The target, a bacterial thioredoxin-dependent peroxiredoxin: MNLRPVLALAAFLTMSLFSSAEPLAVGATAPALSAVTETGATLALADVYAKQPFTLVYFYPKADTPGCTAQGCSLRDSFEDLSAKGVAVIGVSTDKPAAQKAFKEKYNLPFTLIADHDKKVVEAFGVPTTMGFAKRQAFLIKGGKIVWADYSASTREQAADVLKVIAAQ

The starting design, an 81-residue minibinder: DKMQEELSYYLSRLFTLQSEELLKAGATFEEIDESVLRLSEENYKYIIDRIKELIENGEDVMEFVDELTKEHVEIFKREKQ

Structure prediction before any mutation:
Amino acid sequence: MNLRPVLALAAFLTMSLFSSAEPLAVGATAPALSAVTETGATLALADVYAKQPFTLVYFYPKADTPGCTAQGCSLRDSFEDLSAKGVAVIGVSTDKPAAQKAFKEKYNLPFTLIADHDKKVVEAFGVPTTMGFAKRQAFLIKGGKIVWADYSASTREQAADVLKVIAAQ
Amino acid sequence: DKMQEELSYYLSRLFTLQSEELLKAGATFEEIDESVLRLSEENYKYIIDRIKELIENGEDVMEFVDELTKEHVEIFKREKQ
Repeated sequence: MNLRPVLALAAFLTMSLFSSAEPLAVGATAPALSAVTETGATLALADVYAKQPFTLVYFYPKADTPGCTAQGCSLRDSFEDLSAKGVAVIGVSTDKPAAQKAFKEKYNLPFTLIADHDKKVVEAFGVPTTMGFAKRQAFLIKGGKIVWADYSASTREQAADVLKVIAAQ
Repeated sequence: DKMQEELSYYLSRLFTLQSEELLKAGATFEEIDESVLRLSEENYKYIIDRIKELIENGEDVMEFVDELTKEHVEIFKREKQ
């Protein structure tokens, strides 16, 4: 099997587009920027971090696709348990506000979705993108620092993964 | 601009259709993420340039999106063998 120069060039070019996108490591300071929510409102991430002992910031490629829906529904179905354990939830994708709002309403997601069309939150967390779609990653924040990160986050099992991490804290 | 908005629309349609068709073909959610994003990374410039060309020429972009989706599903099926 011979590799074609065109495919090799395409892969090389896409790697160049990700040159600064290394995901934040455990121990890093959680990004405290302002972000646009599904309603079009501005939300200061630091305010979210301050309200609860933990914040889960999770990233997904595209609103209302099967894996993203399964991940969001996992968190929704355990939302009372997560809340009782002091975990705020923020979902992030590069969709525009209208698409995030429709996704949230369609599946009754009880947490804020960030419409990161400008990729500011994605870039601050160092989450890789391909064609503008964020890789599925999750970060748990405590005391303004990342205490857990999953660079290949689950879908159906996302809430279970987070609850296990919380139990070990 | 209008080109970036149309491009974003068709890339969203491509991602959605590939994810749905891979799910129908028996892919797990994890396999869909890896397959769609990996193939897109490997072919990023070609896909973008082709969609822009079709938009500029007033040609059927969804025909290209559908054909690319079918090819992607066939690649996935061969890899599962």

The site was mostly loops. One side ran from target P61 through K62 and T65 into a helix carrying P66, G67 and A70. The other ran from P128 to R136 and included the hydrophobic M131 and F133, with T155 and R156 supplied by a further loop. The binder laid its first two helices across this surface. All structures and binding changes here were computed, not observed experimentally.

## Trial 1: F29V

Binder F29, on helix 2, rested against target P66, G67, A70, T155 and R156. Introducing F29V lowered the predicted affinity. The variant could not be placed reliably, but valine was probably too short to span the target's helix and neighbouring loop.

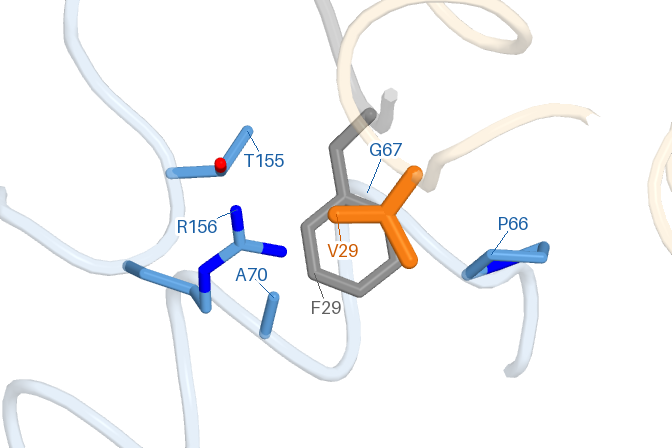
F29V, with the old side chain gray, the new one orange, and target P66, G67, A70, T155 and R156 blue. Dashes in these pictures mark polar contacts in a single prediction; only those that persist from model to model count as bonds in the text.

## Trial 2: L37W

Binder L37, on helix 2, only grazed target T130, F133 and K135. The L37W complex was predicted to be tighter than the starting one, and this became the best design so far. Tryptophan lay against target P128, T129, T130 and K135, and a shift in pose brought binder I47 onto target M131. The larger ring probably covered loop surface that leucine could hardly reach.

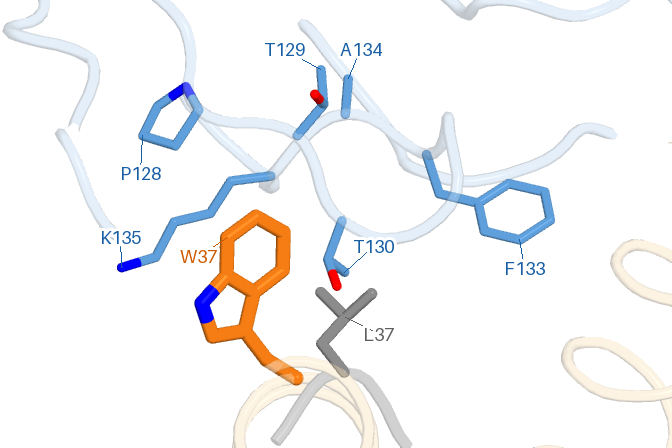
L37W beside target P128, T129, T130 and K135.

## Trial 3: D33A

Binder D33, on helix 2, formed a salt bridge with target R136. With D33A, computed binding fell sharply. No dependable pose emerged, but alanine cannot pair with arginine, which suggested that the bridge anchored the interface.

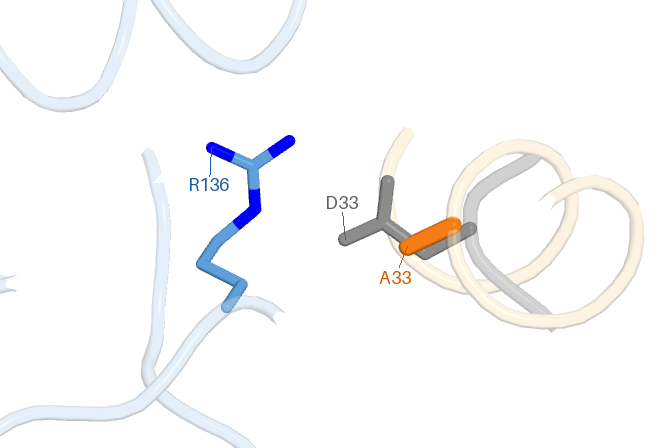
D33A overlaid on the earlier pose, with target R136.

## Trial 4: F15I

Binder F15, on helix 1, contacted target P61, K62, T65 and F133. For the F15I variant, the modelled interface bound worse. Isoleucine kept only K62 and F133, and binder S40 and I47 left target M131 as the pose moved. A short, branched side chain apparently lacked the reach needed here.

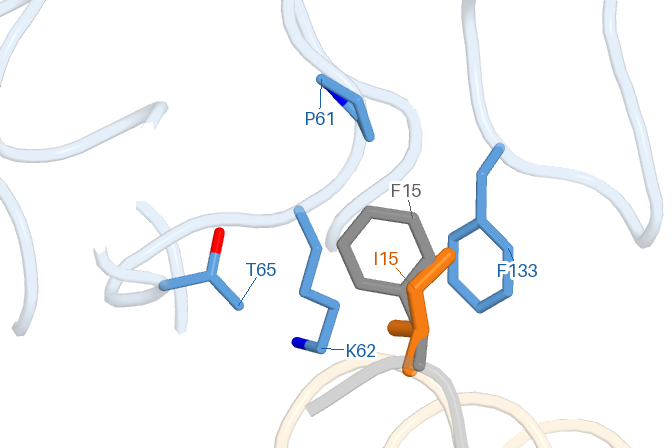
F15I among target P61, K62, T65 and F133.

## Trial 5: L11Y

Binder L11, on helix 1, sat against target M131 and F133. The binder bearing L11Y was predicted to engage less tightly than the best design so far. Tyrosine touched the same residues, so the contacts did not explain the loss. Its bulk or hydroxyl may have suited this greasy patch poorly.

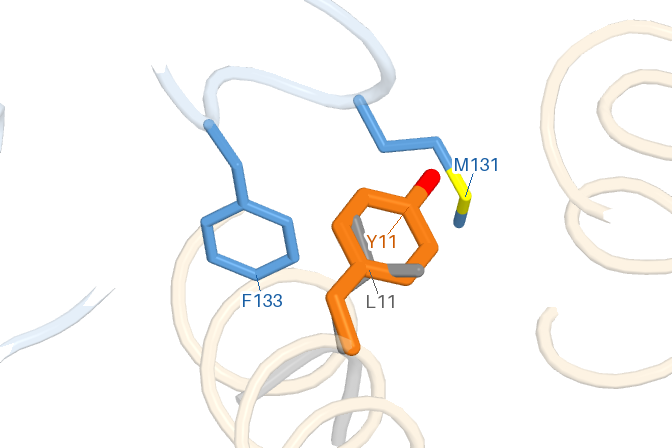
L11Y beside target M131 and F133.

## Trial 6: T16F

Binder T16, on helix 1, brushed target K62 and T65. Introducing T16F reduced the computed affinity. The ring merely skimmed target D64 and T65. In the altered pose, binder Y44 gained target T130, but binder L11 lost target F133, and binder S40 and I47 lost target M131. The added bulk seemed to disturb more packing than it supplied.

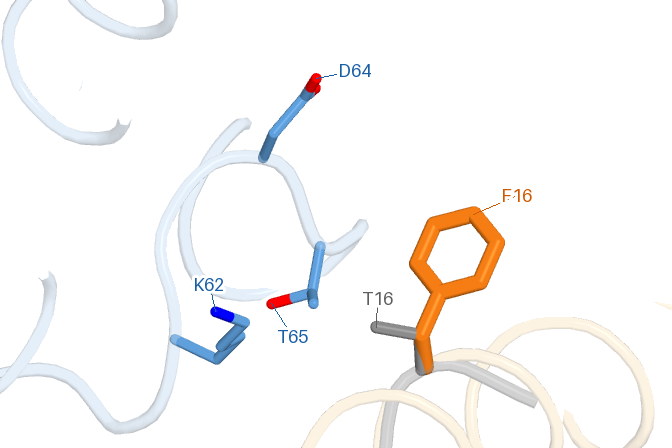
T16F near target K62, D64 and T65.

## Trial 7: D33Q and W37A

Binder D33 paired with target R136, while binder W37 covered target P128, T129, T130 and K135. The complex carrying D33Q and W37A was predicted to be far weaker than that of the best design so far. Its geometry was uncertain, and losing the charge, the ring or both could have been responsible.

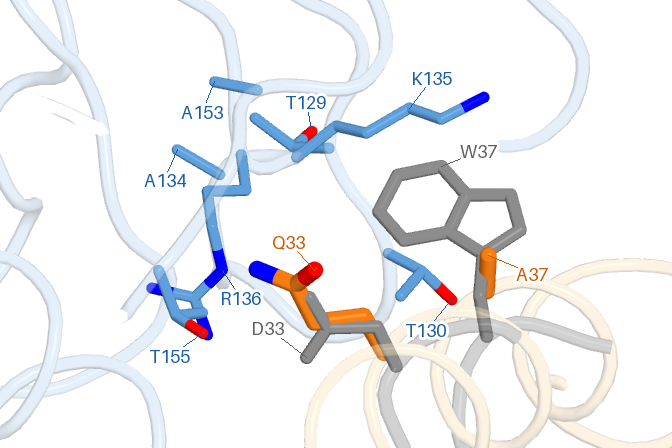
W37A and D33Q overlaid on the earlier pose, with target T129, T130, K135 and R136.

## Trial 8: F15Y

F15Y added a hydroxyl to the binder ring that met target P61, K62, T65 and F133. Predicted binding rose greatly, and the replacement joined W37 in the best design so far. The pose shifted, but tyrosine kept the same partners, leaving the gain unexplained by contacts. A polar tip may have suited this partly polar surface.

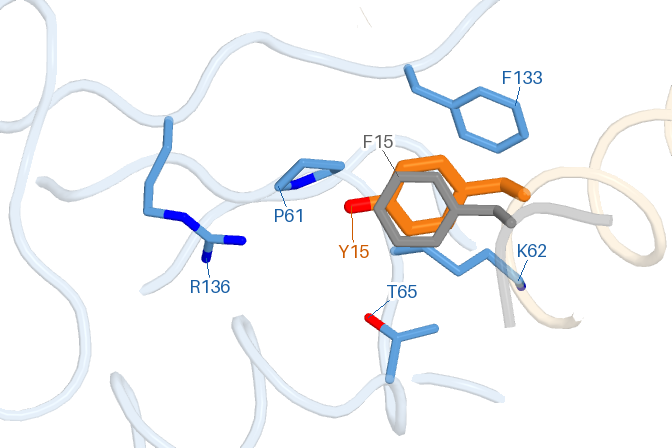
F15Y among target P61, K62, T65, F133 and R136.

## Trial 9: Y15Q and Y44E

Binder Y15 touched target P61, K62, T65 and F133, and binder Y44, on helix 2, touched target A11, L13, F18 and M131. With Y15Q and Y44E, the modelled interface bound better, and both were carried forward.

Glutamine retained target K62 and F133. Glutamate lay against target M131 and hydrogen-bonded to its backbone. As the pose adjusted, binder E41 took over from S40 against target T130. The new hydrogen bond may have helped secure the loop, although neither replacement was tested alone.

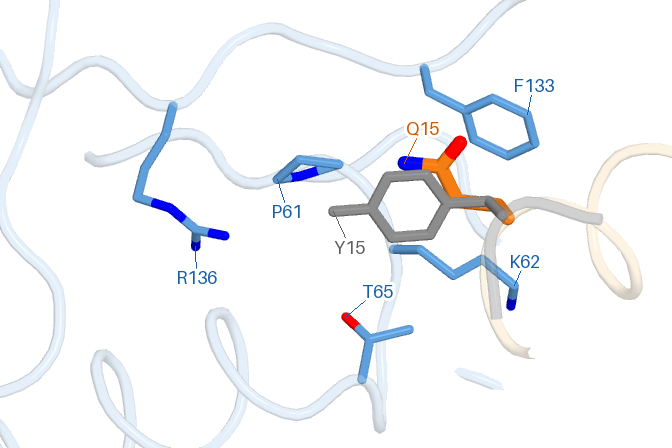
Y15Q among target P61, K62, T65, F133 and R136.

## Trial 10: E5Y and E44L

Binder E5, on helix 1, had no consistent target partner, whereas binder E44 held the backbone of target M131. The binder bearing E5Y and E44L was predicted to engage far less tightly than the best design so far. It found no convincing pose. Leucine's side chain cannot hydrogen-bond, a plausible cause, though E5Y may also have contributed.

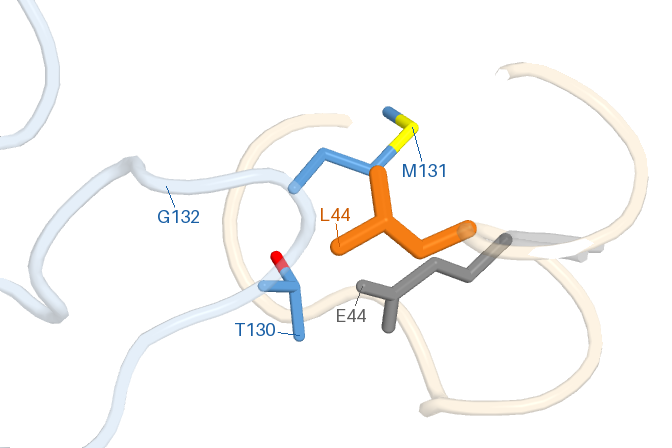
E44L overlaid on the earlier pose, with target T130, M131 and G132.

## Trial 11: D33V

D33V put a branched hydrophobic residue in place of the binder aspartate paired with target R136. Introducing it cut the predicted affinity severely. The binder's placement was unresolved, but valine, like alanine, presumably left the arginine without a partner.

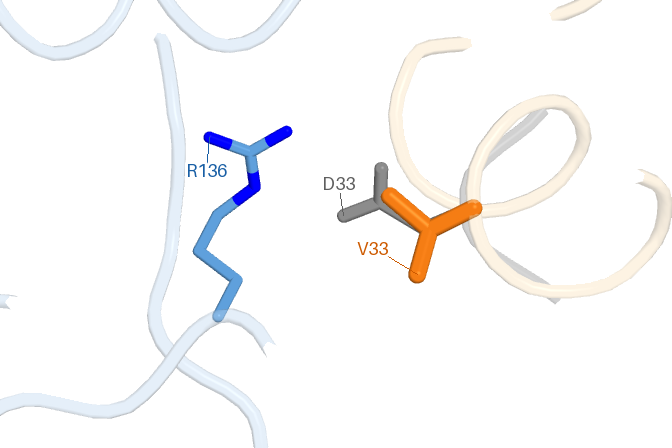
D33V overlaid on the earlier pose, with target R136.

## Trial 12: Q15Y and L39F

Binder Q15 contacted target K62 and F133, while binder L39, on helix 2, made no lasting target contact. The complex with Q15Y and L39F was predicted to be about as tight as that of the best design so far, and neither replacement was kept.

Tyrosine regained target P61 and T65, and binder F39 found no steady partner. The pose moved, binder S40 replaced E41 against target T130, and binder E44 switched its hydrogen bond from the target's M131 backbone to T130. These exchanges may have cancelled out.

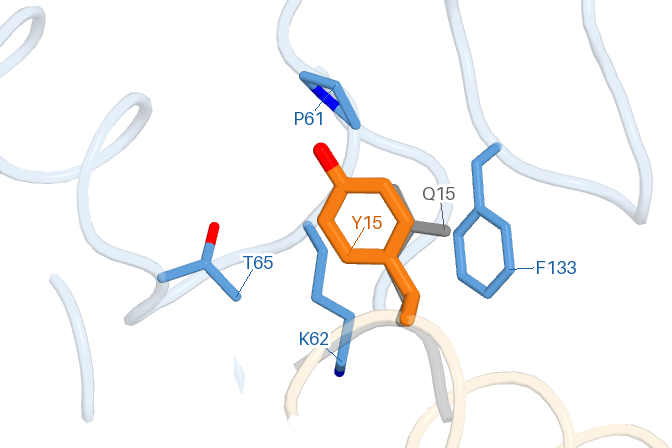
Q15Y among target P61, K62, T65 and F133.

## Trial 13: D33Q

D33Q, now alone, exchanged the binder carboxylate facing target R136 for a longer, neutral amide. Computed binding dropped steeply. Yet glutamine lay against R136 and hydrogen-bonded to it and to target S152, while binder S19, E44 and F64 gained contacts with target P66, T130 and P5, respectively. Neutral hydrogen bonds and extra packing apparently could not substitute for the salt bridge.

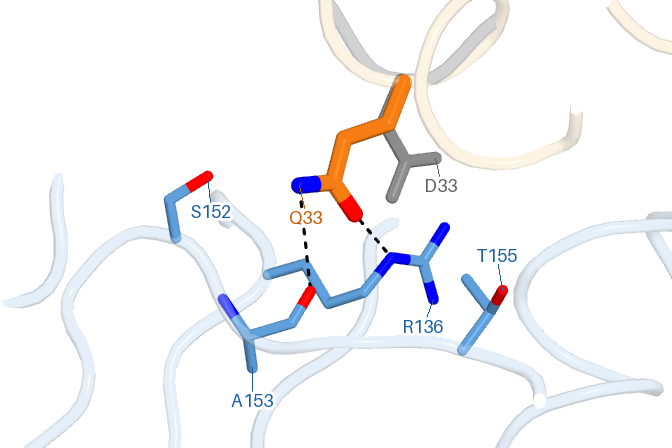
D33Q with the old binder overlaid on the new pose, beside target R136 and S152.

## Trial 14: D33Y and E44P

Binder D33 bridged to target R136, and binder E44 bonded to the backbone of target M131. For the variant with D33Y and E44P, predicted binding was far worse. There was no trustworthy pose to inspect. Losing the aspartate was probably damaging again, and proline may also have distorted helix 2.

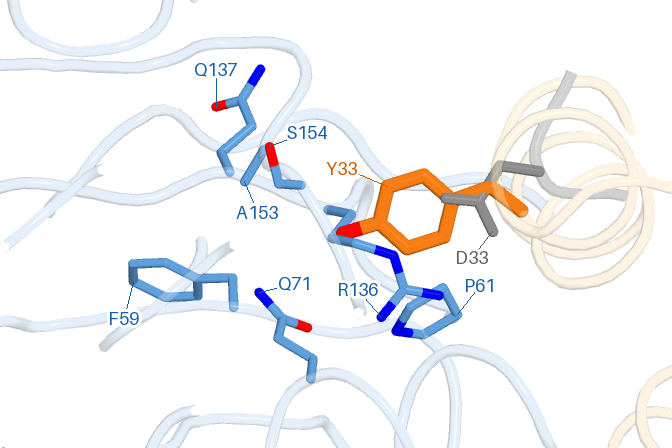
D33Y overlaid on the earlier pose, with target F59, P61, Q71 and R136.

## Trial 15: E41H and E44M

On helix 2, binder E41 leaned on target T130, and binder E44 hydrogen-bonded to target M131. The binder bearing E41H and E44M was modelled as engaging far less tightly than the best design so far. Histidine scarcely reached T130, methionine touched T130 and M131 without the hydrogen bond, and the changed pose took binder T16 off target T65. Hydrophobic contact seemed a poor exchange for that bond, though the histidine could have shared the blame.

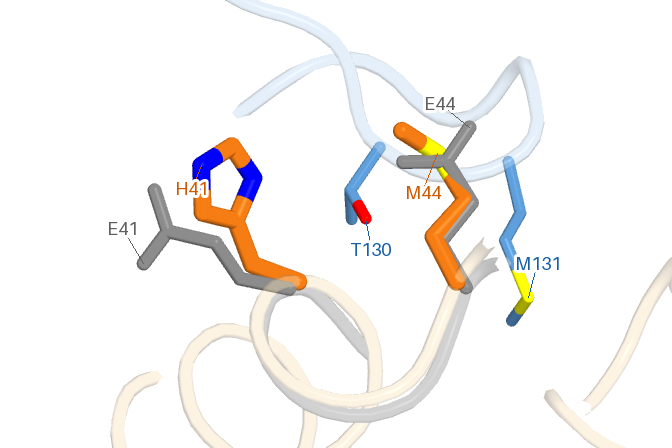
E44M and E41H beside target T130 and M131.

## Trial 16: F29D and W37F

Binder F29 spanned target P66, G67, A70, T155 and R156, and binder W37 covered target P128, T129, T130 and K135. Introducing F29D and W37F lowered the predicted affinity. In a shifted pose, phenylalanine kept tryptophan's partners. Aspartate touched and hydrogen-bonded to target T155 and formed a salt bridge with R156, but lost the target helix. That lost packing, the smaller ring at binder position 37, or both probably outweighed the new polar contacts.

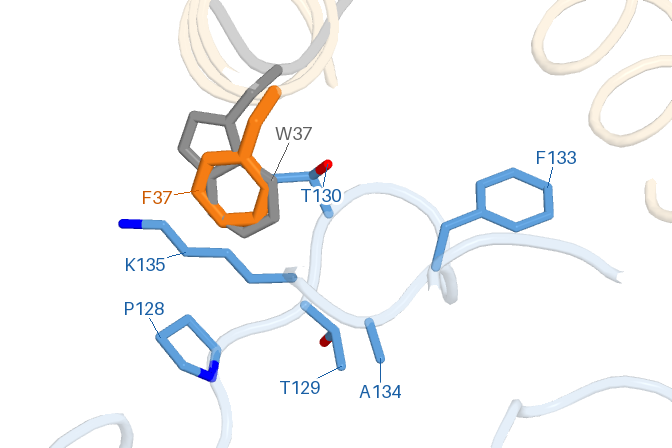
W37F beside target P128, T129, T130 and K135.

## The best design and what the target wants

The best design overall came from trial 9 and differed from the start by F15Q, L37W and Y44E. It was predicted to bind far better than the start, with a confidently modelled interface.

Its sequence: DKMQEELSYYLSRLQTLQSEELLKAGATFEEIDESVWRLSEENEKYIIDRIKELIENGEDVMEFVDELTKEHVEIFKREKQ

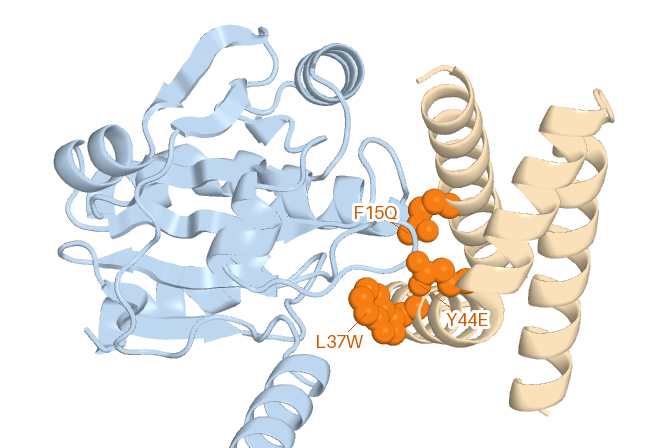
The whole final complex, with the target pale blue, the binder pale orange and side chains that differ from the start as orange spheres.

The predictions most clearly favored aspartate at binder position 33, opposite target R136. They also favored large aromatics on either side of it: phenylalanine at 29 across the target's P66 helix and T155 loop, and tryptophan at 37 along the loop from target P128 to K135. Glutamate at binder position 44, bonded to the target's M131 backbone, appeared useful, although it was only ever changed alongside another residue.

On binder helix 1, the predictions preferred leucine to tyrosine at 11, against target M131 and F133. At 15 they favored a long side chain with a polar tip, either tyrosine or, in the company of E44, glutamine.

They argued against neutral residues at binder position 33, short branched ones at 15 or 29, a bulky ring at 16 and, less certainly, leucine, methionine or proline at 44. Extra contacts were no guarantee of better predicted binding when they came at the cost of the salt bridge to target R136 or the aromatic packing beside it.